Target, a Barstar (barnase inhibitor) domain-containing protein from Streptomyces: MRTAQDGGGAVPRPLAAVLDGSTPAGVLTWPADRPVADALAAARDAGWSGAALDLEGALDKAEFMERCARALRLPQWFGRNWDALADCLTDLSWCPAEGGRLLVLTGWQGYASAVPEEWSVFEEVLADAVGYWRGTDTGLAVIMARGAARGGS

Starting nanobody (VHH): ELQLVESGGGLVQAGGSLTVSCAASGRLSDYKVLAWSRQAPGKERELVAGISRSGRIKYADTVKGRFTISRDNAKNTLYLQMNSLKPEDTAMYYCAASPSFGMDSLSYYGYWGQGTQVTVSG

Computed backbone of the complex, before any changes:
Amino acid sequence: MRTAQDGGGAVPRPLAAVLDGSTPAGVLTWPADRPVADALAAARDAGWSGAALDLEGALDKAEFMERCARALRLPQWFGRNWDALADCLTDLSWCPAEGGRLLVLTGWQGYASAVPEEWSVFEEVLADAVGYWRGTDTGLAVIMARGAARGGS
Amino acid sequence: ELQLVESGGGLVQAGGSLTVSCAASGRLSDYKVLAWSRQAPGKERELVAGISRSGRIKYADTVKGRFTISRDNAKNTLYLQMNSLKPEDTAMYYCAASPSFGMDSLSYYGYWGQGTQVTVSG
Repeated sequence: MRTAQDGGGAVPRPLAAVLDGSTPAGVLTWPADRPVADALAAARDAGWSGAALDLEGALDKAEFMERCARALRLPQWFGRNWDALADCLTDLSWCPAEGGRLLVLTGWQGYASAVPEEWSVFEEVLADAVGYWRGTDTGLAVIMARGAARGGS
Repeated sequence: ELQLVESGGGLVQAGGSLTVSCAASGRLSDYKVLAWSRQAPGKERELVAGISRSGRIKYADTVKGRFTISRDNAKNTLYLQMNSLKPEDTAMYYCAASPSFGMDSLSYYGYWGQGTQVTVSG
């Protein structure tokens, strides 16, 4: 049963629809004025696993791959190239999920501007992974947050 | 096994245009990158243009602005439209497919066609 406080903490429709199964998982929008912690909490409450990839200050591929390895808990044998990242994103057996998986990217605009060709490859890697999981019982949703990486309302 | 077959090559005068096509025995959309390469007489094979499944495109500097790579998923066909052709564009043109996200090395491409000859005269 909803309480009077649900309006302040209500899950924005794109994510809410994915979490309740009415919309296939994919790349989603997120309001710039909502903390990404709300998305991760909503995912957790729905039985989804979540990871936050903070790319603030990452301006080259080596730093990008290191951030991915930490955020996704990639195995030590991770090859730190795009094909290796794609393989890991279509495996994720070390990150169990019952409902699906949510990945939230923050601070990404700097990397995208600094290395736009590499960013284009990453977008393809994400699209490939989203497509892979769409054919399974557990989807992959991705939020490309443009606003606050921290909680703040 | 993916089989690639090029067509549309021929003789064309300098300044002219020509489109080459590549048909496939399997779905081209299953491959991350598709490309055209060429080999001129006495030269090594070189990548000419590549296109990813999502539409990311890269051209060799020697053809940029003159050539256009495209794909038609409904017809399962890859194209190379060549405009403002020059005698140095004379080459055997090969279609290629890659399971890798990389575009800029011949080693990424595991499947190749037999080629179609383009000859630019004058």

The site was a helical patch on the target where acidic D83, E117, E124 and D128 lay alongside W82, A86, S120, V121 and V125 (numbering is sequential along each chain). In the nanobody's CDR2, S52 and S54 hydrogen-bonded to E124, while R53 and R56 formed salt bridges with D128 and E124, respectively. In CDR3, S100 and the backbone of F101 hydrogen-bonded to D83, and F101 lay against D83, A86, V121, E124, V125 and D128. All structures and affinity changes were predicted, with no experiments behind them. The starting nanobody was the first working design, the running best against which each candidate was compared.

S52H+R56K lowered predicted affinity, and the candidate could not be placed reliably on the target. Both original residues had engaged target E124, with R56 also resting against S120 and V121. Histidine may have crowded the serine's position, and lysine lacks arginine's broad, flat charged group.

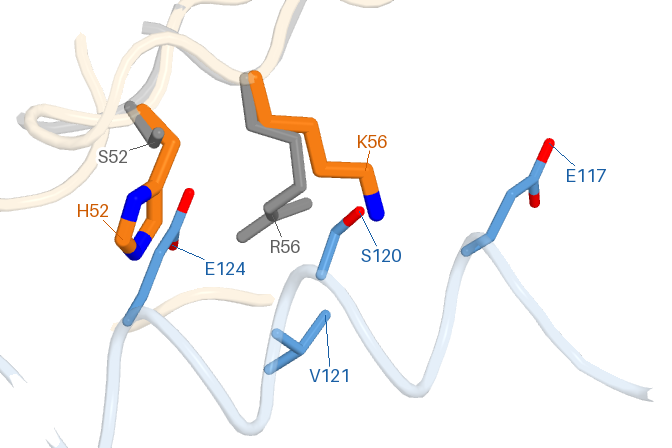
S52H+R56K laid onto the earlier design's pose, with old side chains in gray, new ones in orange, and target E117, S120, V121 and E124 in blue. Throughout, dashed lines are the polar contacts of just the one model drawn; the text follows the consensus of the predictions, so the two can differ.

With S100Y+F101H, predicted affinity fell and the binding mode became uncertain. The substitutions replaced the serine bonded to target D83 and put a smaller, more polar ring at 101. Histidine probably suited target A86, V121 and V125 less well, although the added bulk at 100 could also have mattered.

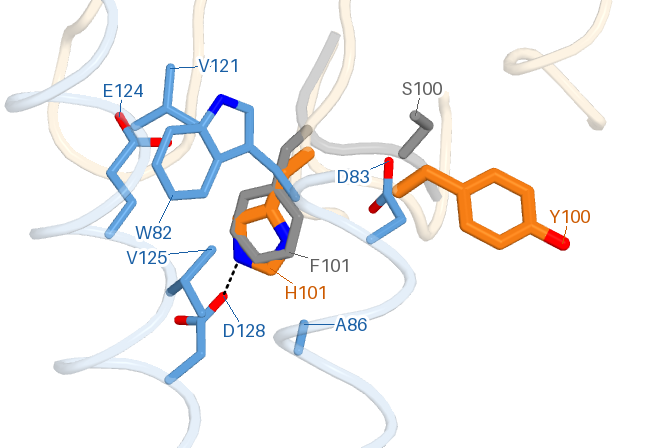
S100Y+F101H with target D83, A86, V121 and V125.

S54G+S100K raised predicted affinity and became the working design. G54 hydrogen-bonded to target E124 through its backbone, so this position needed no side chain to engage the acid. K100 lay against target D83 without the serine's hydrogen bond, and F101 lost contact with target V121. These contacts did not readily explain the gain.

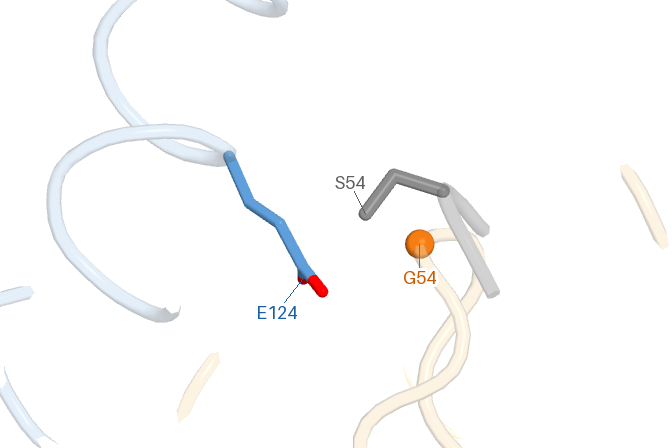
S54G beside target E124.

Predicted affinity fell sharply with R56H+K100N, which gave no dependable complex. Two positive side chains facing acids were removed together: R56 had paired with target E124, and K100 had touched D83. Histidine, shorter and mostly neutral, was unlikely to replace the arginine's salt bridge.

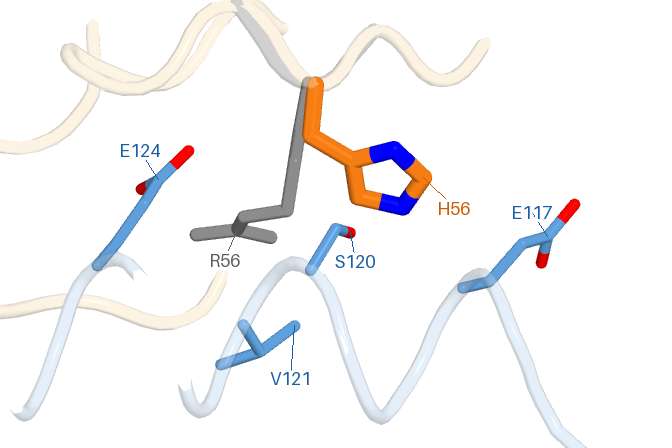
R56H laid onto the earlier design's pose, near target S120, V121 and E124.

R56I+F101N also produced a large fall in predicted affinity, with the pose unresolved. Isoleucine offered no charge to target E124, while asparagine offered little nonpolar surface to A86 and V125. Either mismatch could have weakened the interface.

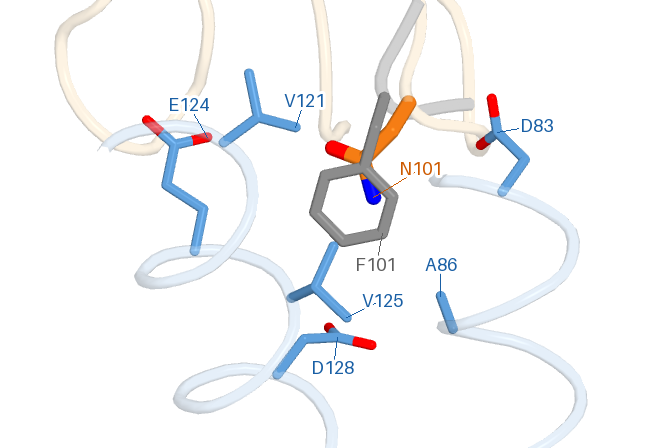
F101N laid onto the earlier design's pose, among target D83, A86, V121 and V125.

K32R+G102Y left predicted affinity about level and was not carried forward. In CDR1, R32 formed a salt bridge with target D128, which the lysine had only grazed. In CDR3, where glycine had just reached target D83, Y102 hydrogen-bonded to K61 and the W82 backbone and lay against W82. Binder K58 also gained a salt bridge to E117, and F101 regained V121. A richer set of contacts thus brought no clear benefit.

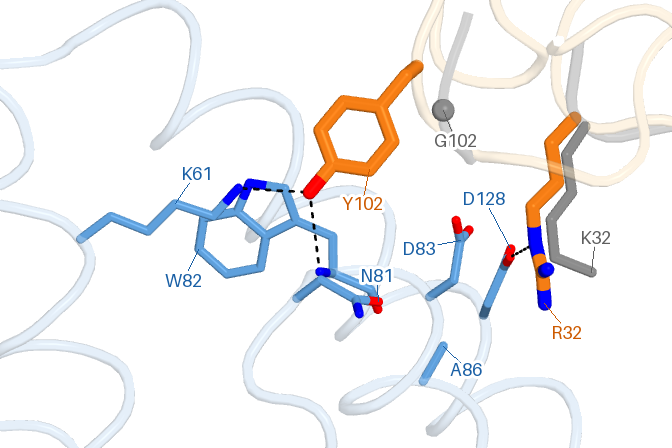
K32R+G102Y with target K61, W82, D83 and D128.

For G54R+R56H, predicted affinity dropped steeply and no reliable pose emerged. The G54 backbone and the R56 side chain had both held target E124. A new arginine at 54 apparently could not stand in for the one lost at 56, and it may itself have strained the loop.

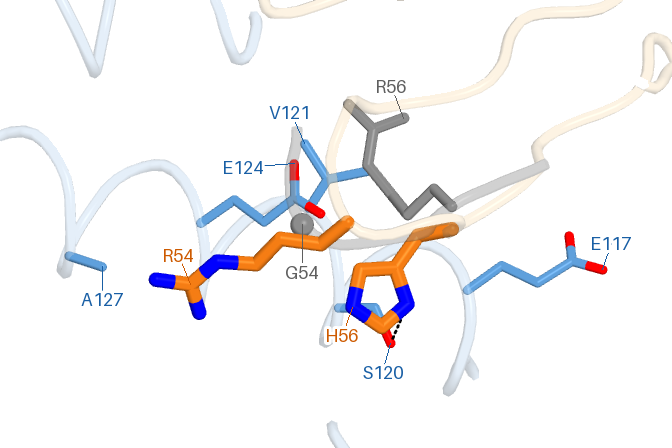
G54R+R56H near target S120, V121, E124 and A127.

R53N+R56S reduced predicted affinity. The arginines' salt bridges to target D128 and E124 disappeared, and N53 only brushed E124, although S56 hydrogen-bonded to it and still touched S120. Binder K32, K58 and D104 gained salt bridges to target D128, E118 and K61, respectively, while F101 stopped packing against D83. The new charge pairs seemed insufficient to offset the losses.

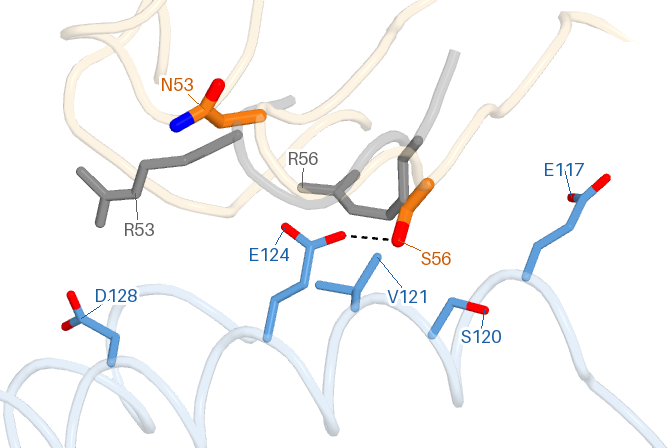
R53N+R56S with target S120, V121, E124 and D128.

Predicted affinity rose with P99R+K100S, and this candidate, which retained G54, became the working design. Serine at 100 restored the hydrogen bond to target D83, and F101 again reached V121. R99 made only glancing contact with D83, where proline had made no steady contact. The restored bond, a freer CDR3 backbone or a positive charge kept near the acid could each have contributed.

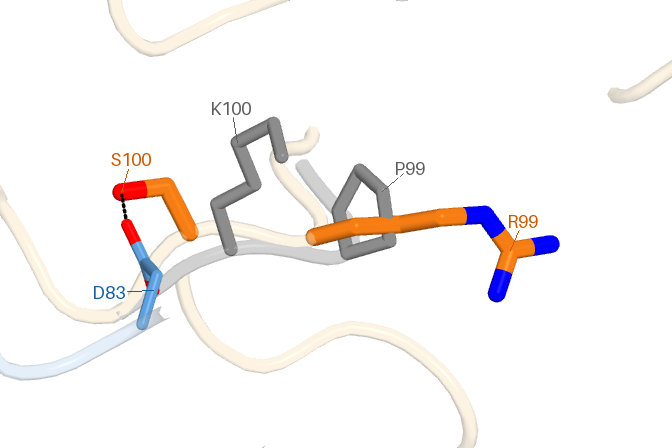
P99R+K100S beside target D83.

R53H+F101Y raised predicted affinity further, and both substitutions entered the working design. H53 hydrogen-bonded to target D128 in place of the arginine's salt bridge. Y101 kept the phenylalanine's contacts and added packing against target W82 and a hydrogen bond to D128, while the G54 backbone bond to E124 was again present. Tyrosine plausibly suited this spot by offering a ring to the nonpolar residues and a hydroxyl to the neighboring acid, but its effect was not separated from that of H53.

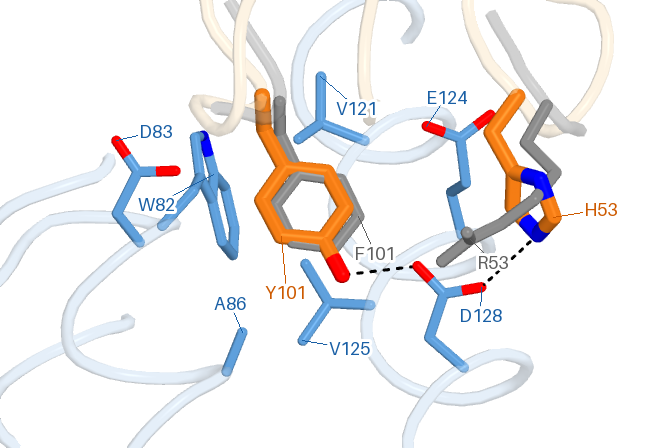
R53H+F101Y with target W82, D83, V121, E124, V125 and D128.

With S100H+Y101I, predicted affinity fell a long way. H100 still hydrogen-bonded to target D83, as did the I101 backbone. Isoleucine kept much of the tyrosine's packing but lost target A86 and all contact with D128. This suggested that position 101 needed the reach of a ring as well as nonpolar character, although H100 may have carried its own cost.

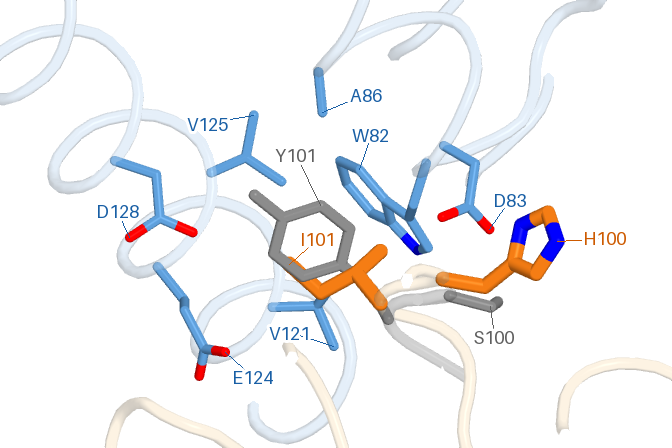
S100H+Y101I with target W82, D83, A86 and D128.

S52R+Y101H caused a steep fall in predicted affinity and left the binding mode undefined. A long arginine replaced the small serine bonded to target E124, and it may not have fitted despite its complementary charge. Histidine probably could not cover the target surface that Y101 had spanned between W82 and D128.

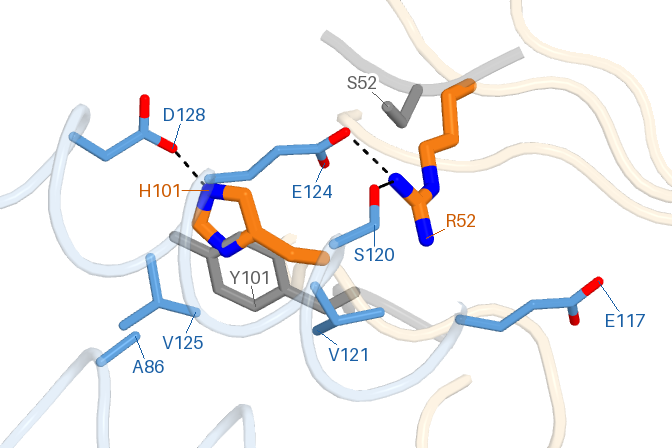
S52R+Y101H near target A86, V121, E124, V125 and D128.

Predicted affinity was essentially unchanged by G55N+S100R, so the working design was kept. In CDR2, N55 only skimmed target E124, as the glycine had. R100 rested against target D83 without the serine's hydrogen bond, which suggested that this bond was dispensable and that position 100 had room for a long side chain.

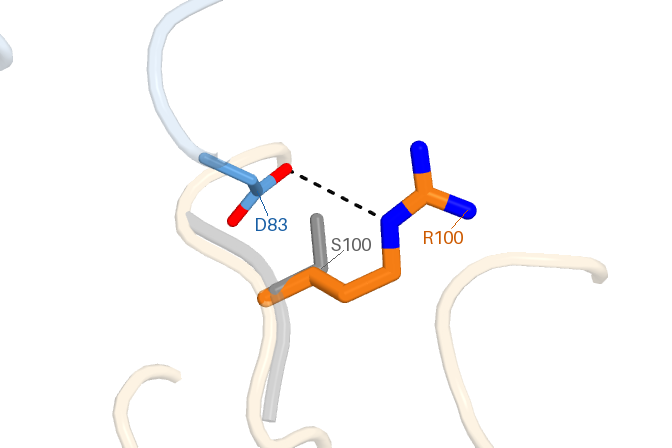
S100R beside target D83.

R56K+Y101L sent predicted affinity sharply down, and no trustworthy pose was obtained. Lysine kept the positive charge but may not have reproduced the arginine's fit against target S120, V121 and E124. Leucine lacked both the aromatic ring and the hydroxyl available to target D128.

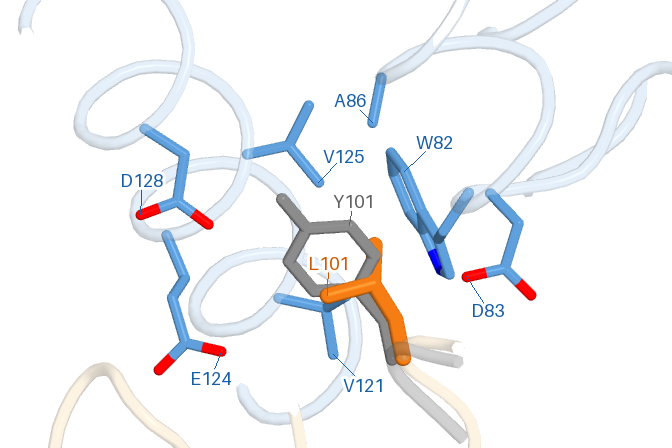
Y101L laid onto the earlier design's pose, among target W82, A86, V121, V125 and D128.

A large fall in predicted affinity followed G54R+R56F, whose placement on the target was uncertain. Phenylalanine could in principle have covered target V121, but it had no way to form the salt bridge to E124. Replacing G54 may also have disturbed the backbone bond to that acid.

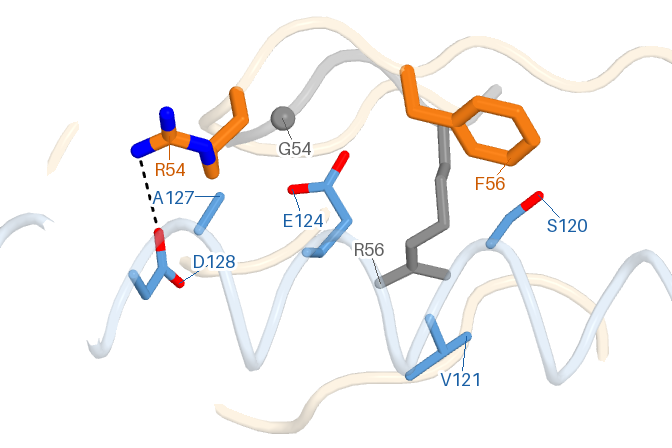
G54R+R56F with target S120, V121, E124, A127 and D128.

R56N+Y101H greatly lowered predicted affinity and yielded no well-defined complex. The two side chains that had packed most broadly on the target were both shortened. The likely costs were the salt bridge to target E124, the hydrogen bond to D128 and coverage of V121, which both had touched.

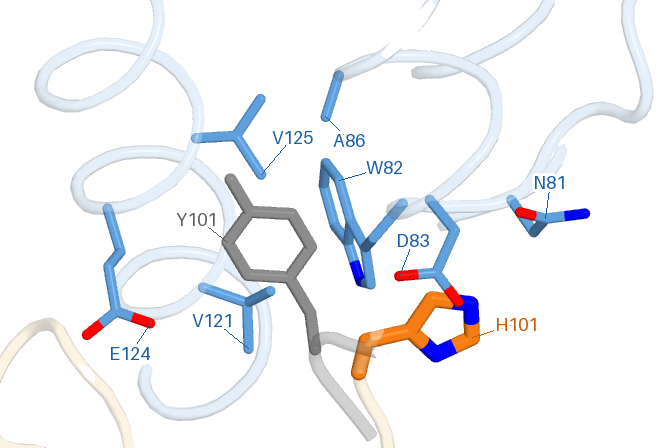
Y101H laid onto the earlier design's pose, near target W82, D83, A86, V121 and V125.

With R56Y+S100R, predicted affinity fell heavily. Y56 touched only target S120, giving up V121 and E124, while R100 exchanged the serine's hydrogen bond for a salt bridge to target D83. Because S100R had been tolerated alongside G55N, the loss of R56 was the more likely cause.

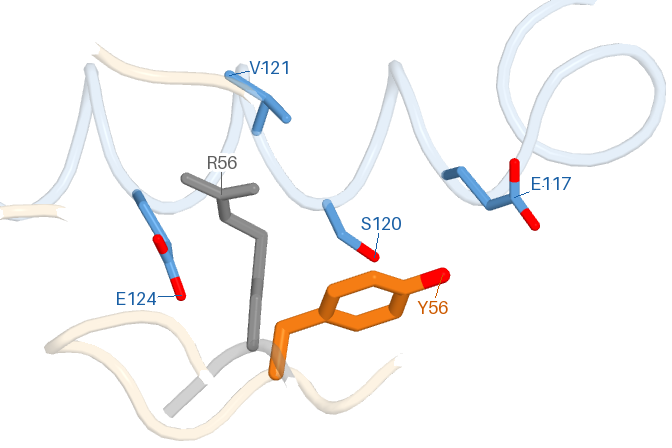
R56Y with target E117, S120, V121 and E124.

S52T+R56K brought a steep drop in predicted affinity, and the pose could not be established. Both substitutions were conservative, preserving a hydroxyl and a positive charge at positions that had bonded to target E124. The result suggested that side-chain shape mattered around this acid, without showing whether threonine's extra methyl or lysine's smaller charged group was responsible.

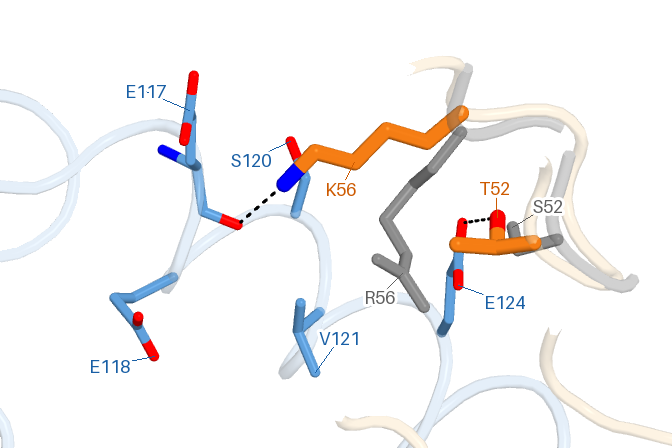
S52T+R56K near target E117, E118, S120, V121 and E124.

The best design overall carried R53H+S54G+P99R+F101Y, with position 100 back at its original serine. Its predicted affinity was far above that of the starting nanobody, and its interface, which included a salt bridge from binder K58 to target E117, was modelled with confidence.

Best design: ELQLVESGGGLVQAGGSLTVSCAASGRLSDYKVLAWSRQAPGKERELVAGISHGGRIKYADTVKGRFTISRDNAKNTLYLQMNSLKPEDTAMYYCAASRSYGMDSLSYYGYWGQGTQVTVSG

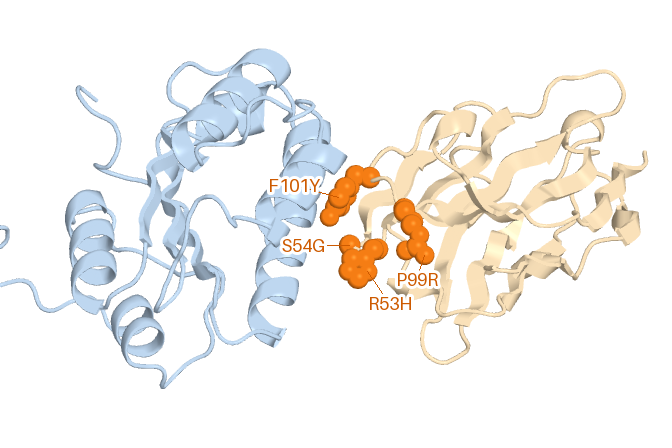
The whole final complex, with the target in pale blue, the nanobody in pale orange and the side chains that differ from the start as orange spheres.

Taken together, the predictions favored a binder anchored at positions 56 and 101 by side chains that both covered the target's nonpolar surface and bonded to an adjacent acid. At 56 this meant arginine, lying along target S120 and V121 and paired with E124. At 101 it meant a large aromatic ring, with the tyrosine of the best design also bonding to D128. Every candidate that replaced R56, or put histidine, asparagine, isoleucine or leucine at 101, fell in predicted affinity, although each also carried a second substitution.

Around these anchors, the predictions favored small residues at binder positions 52 and 54 (serine and glycine) bonding to target E124, and a hydrogen-bond donor such as histidine at 53 facing D128. Position 100, next to D83, was more permissive, with serine, lysine and arginine all appearing in tolerated candidates. The changes to avoid were loss of either anchor and, less certainly, added bulk at 52 or 54. Although the site was acidic, extra positive charge or new salt bridges elsewhere did not reliably raise predicted affinity.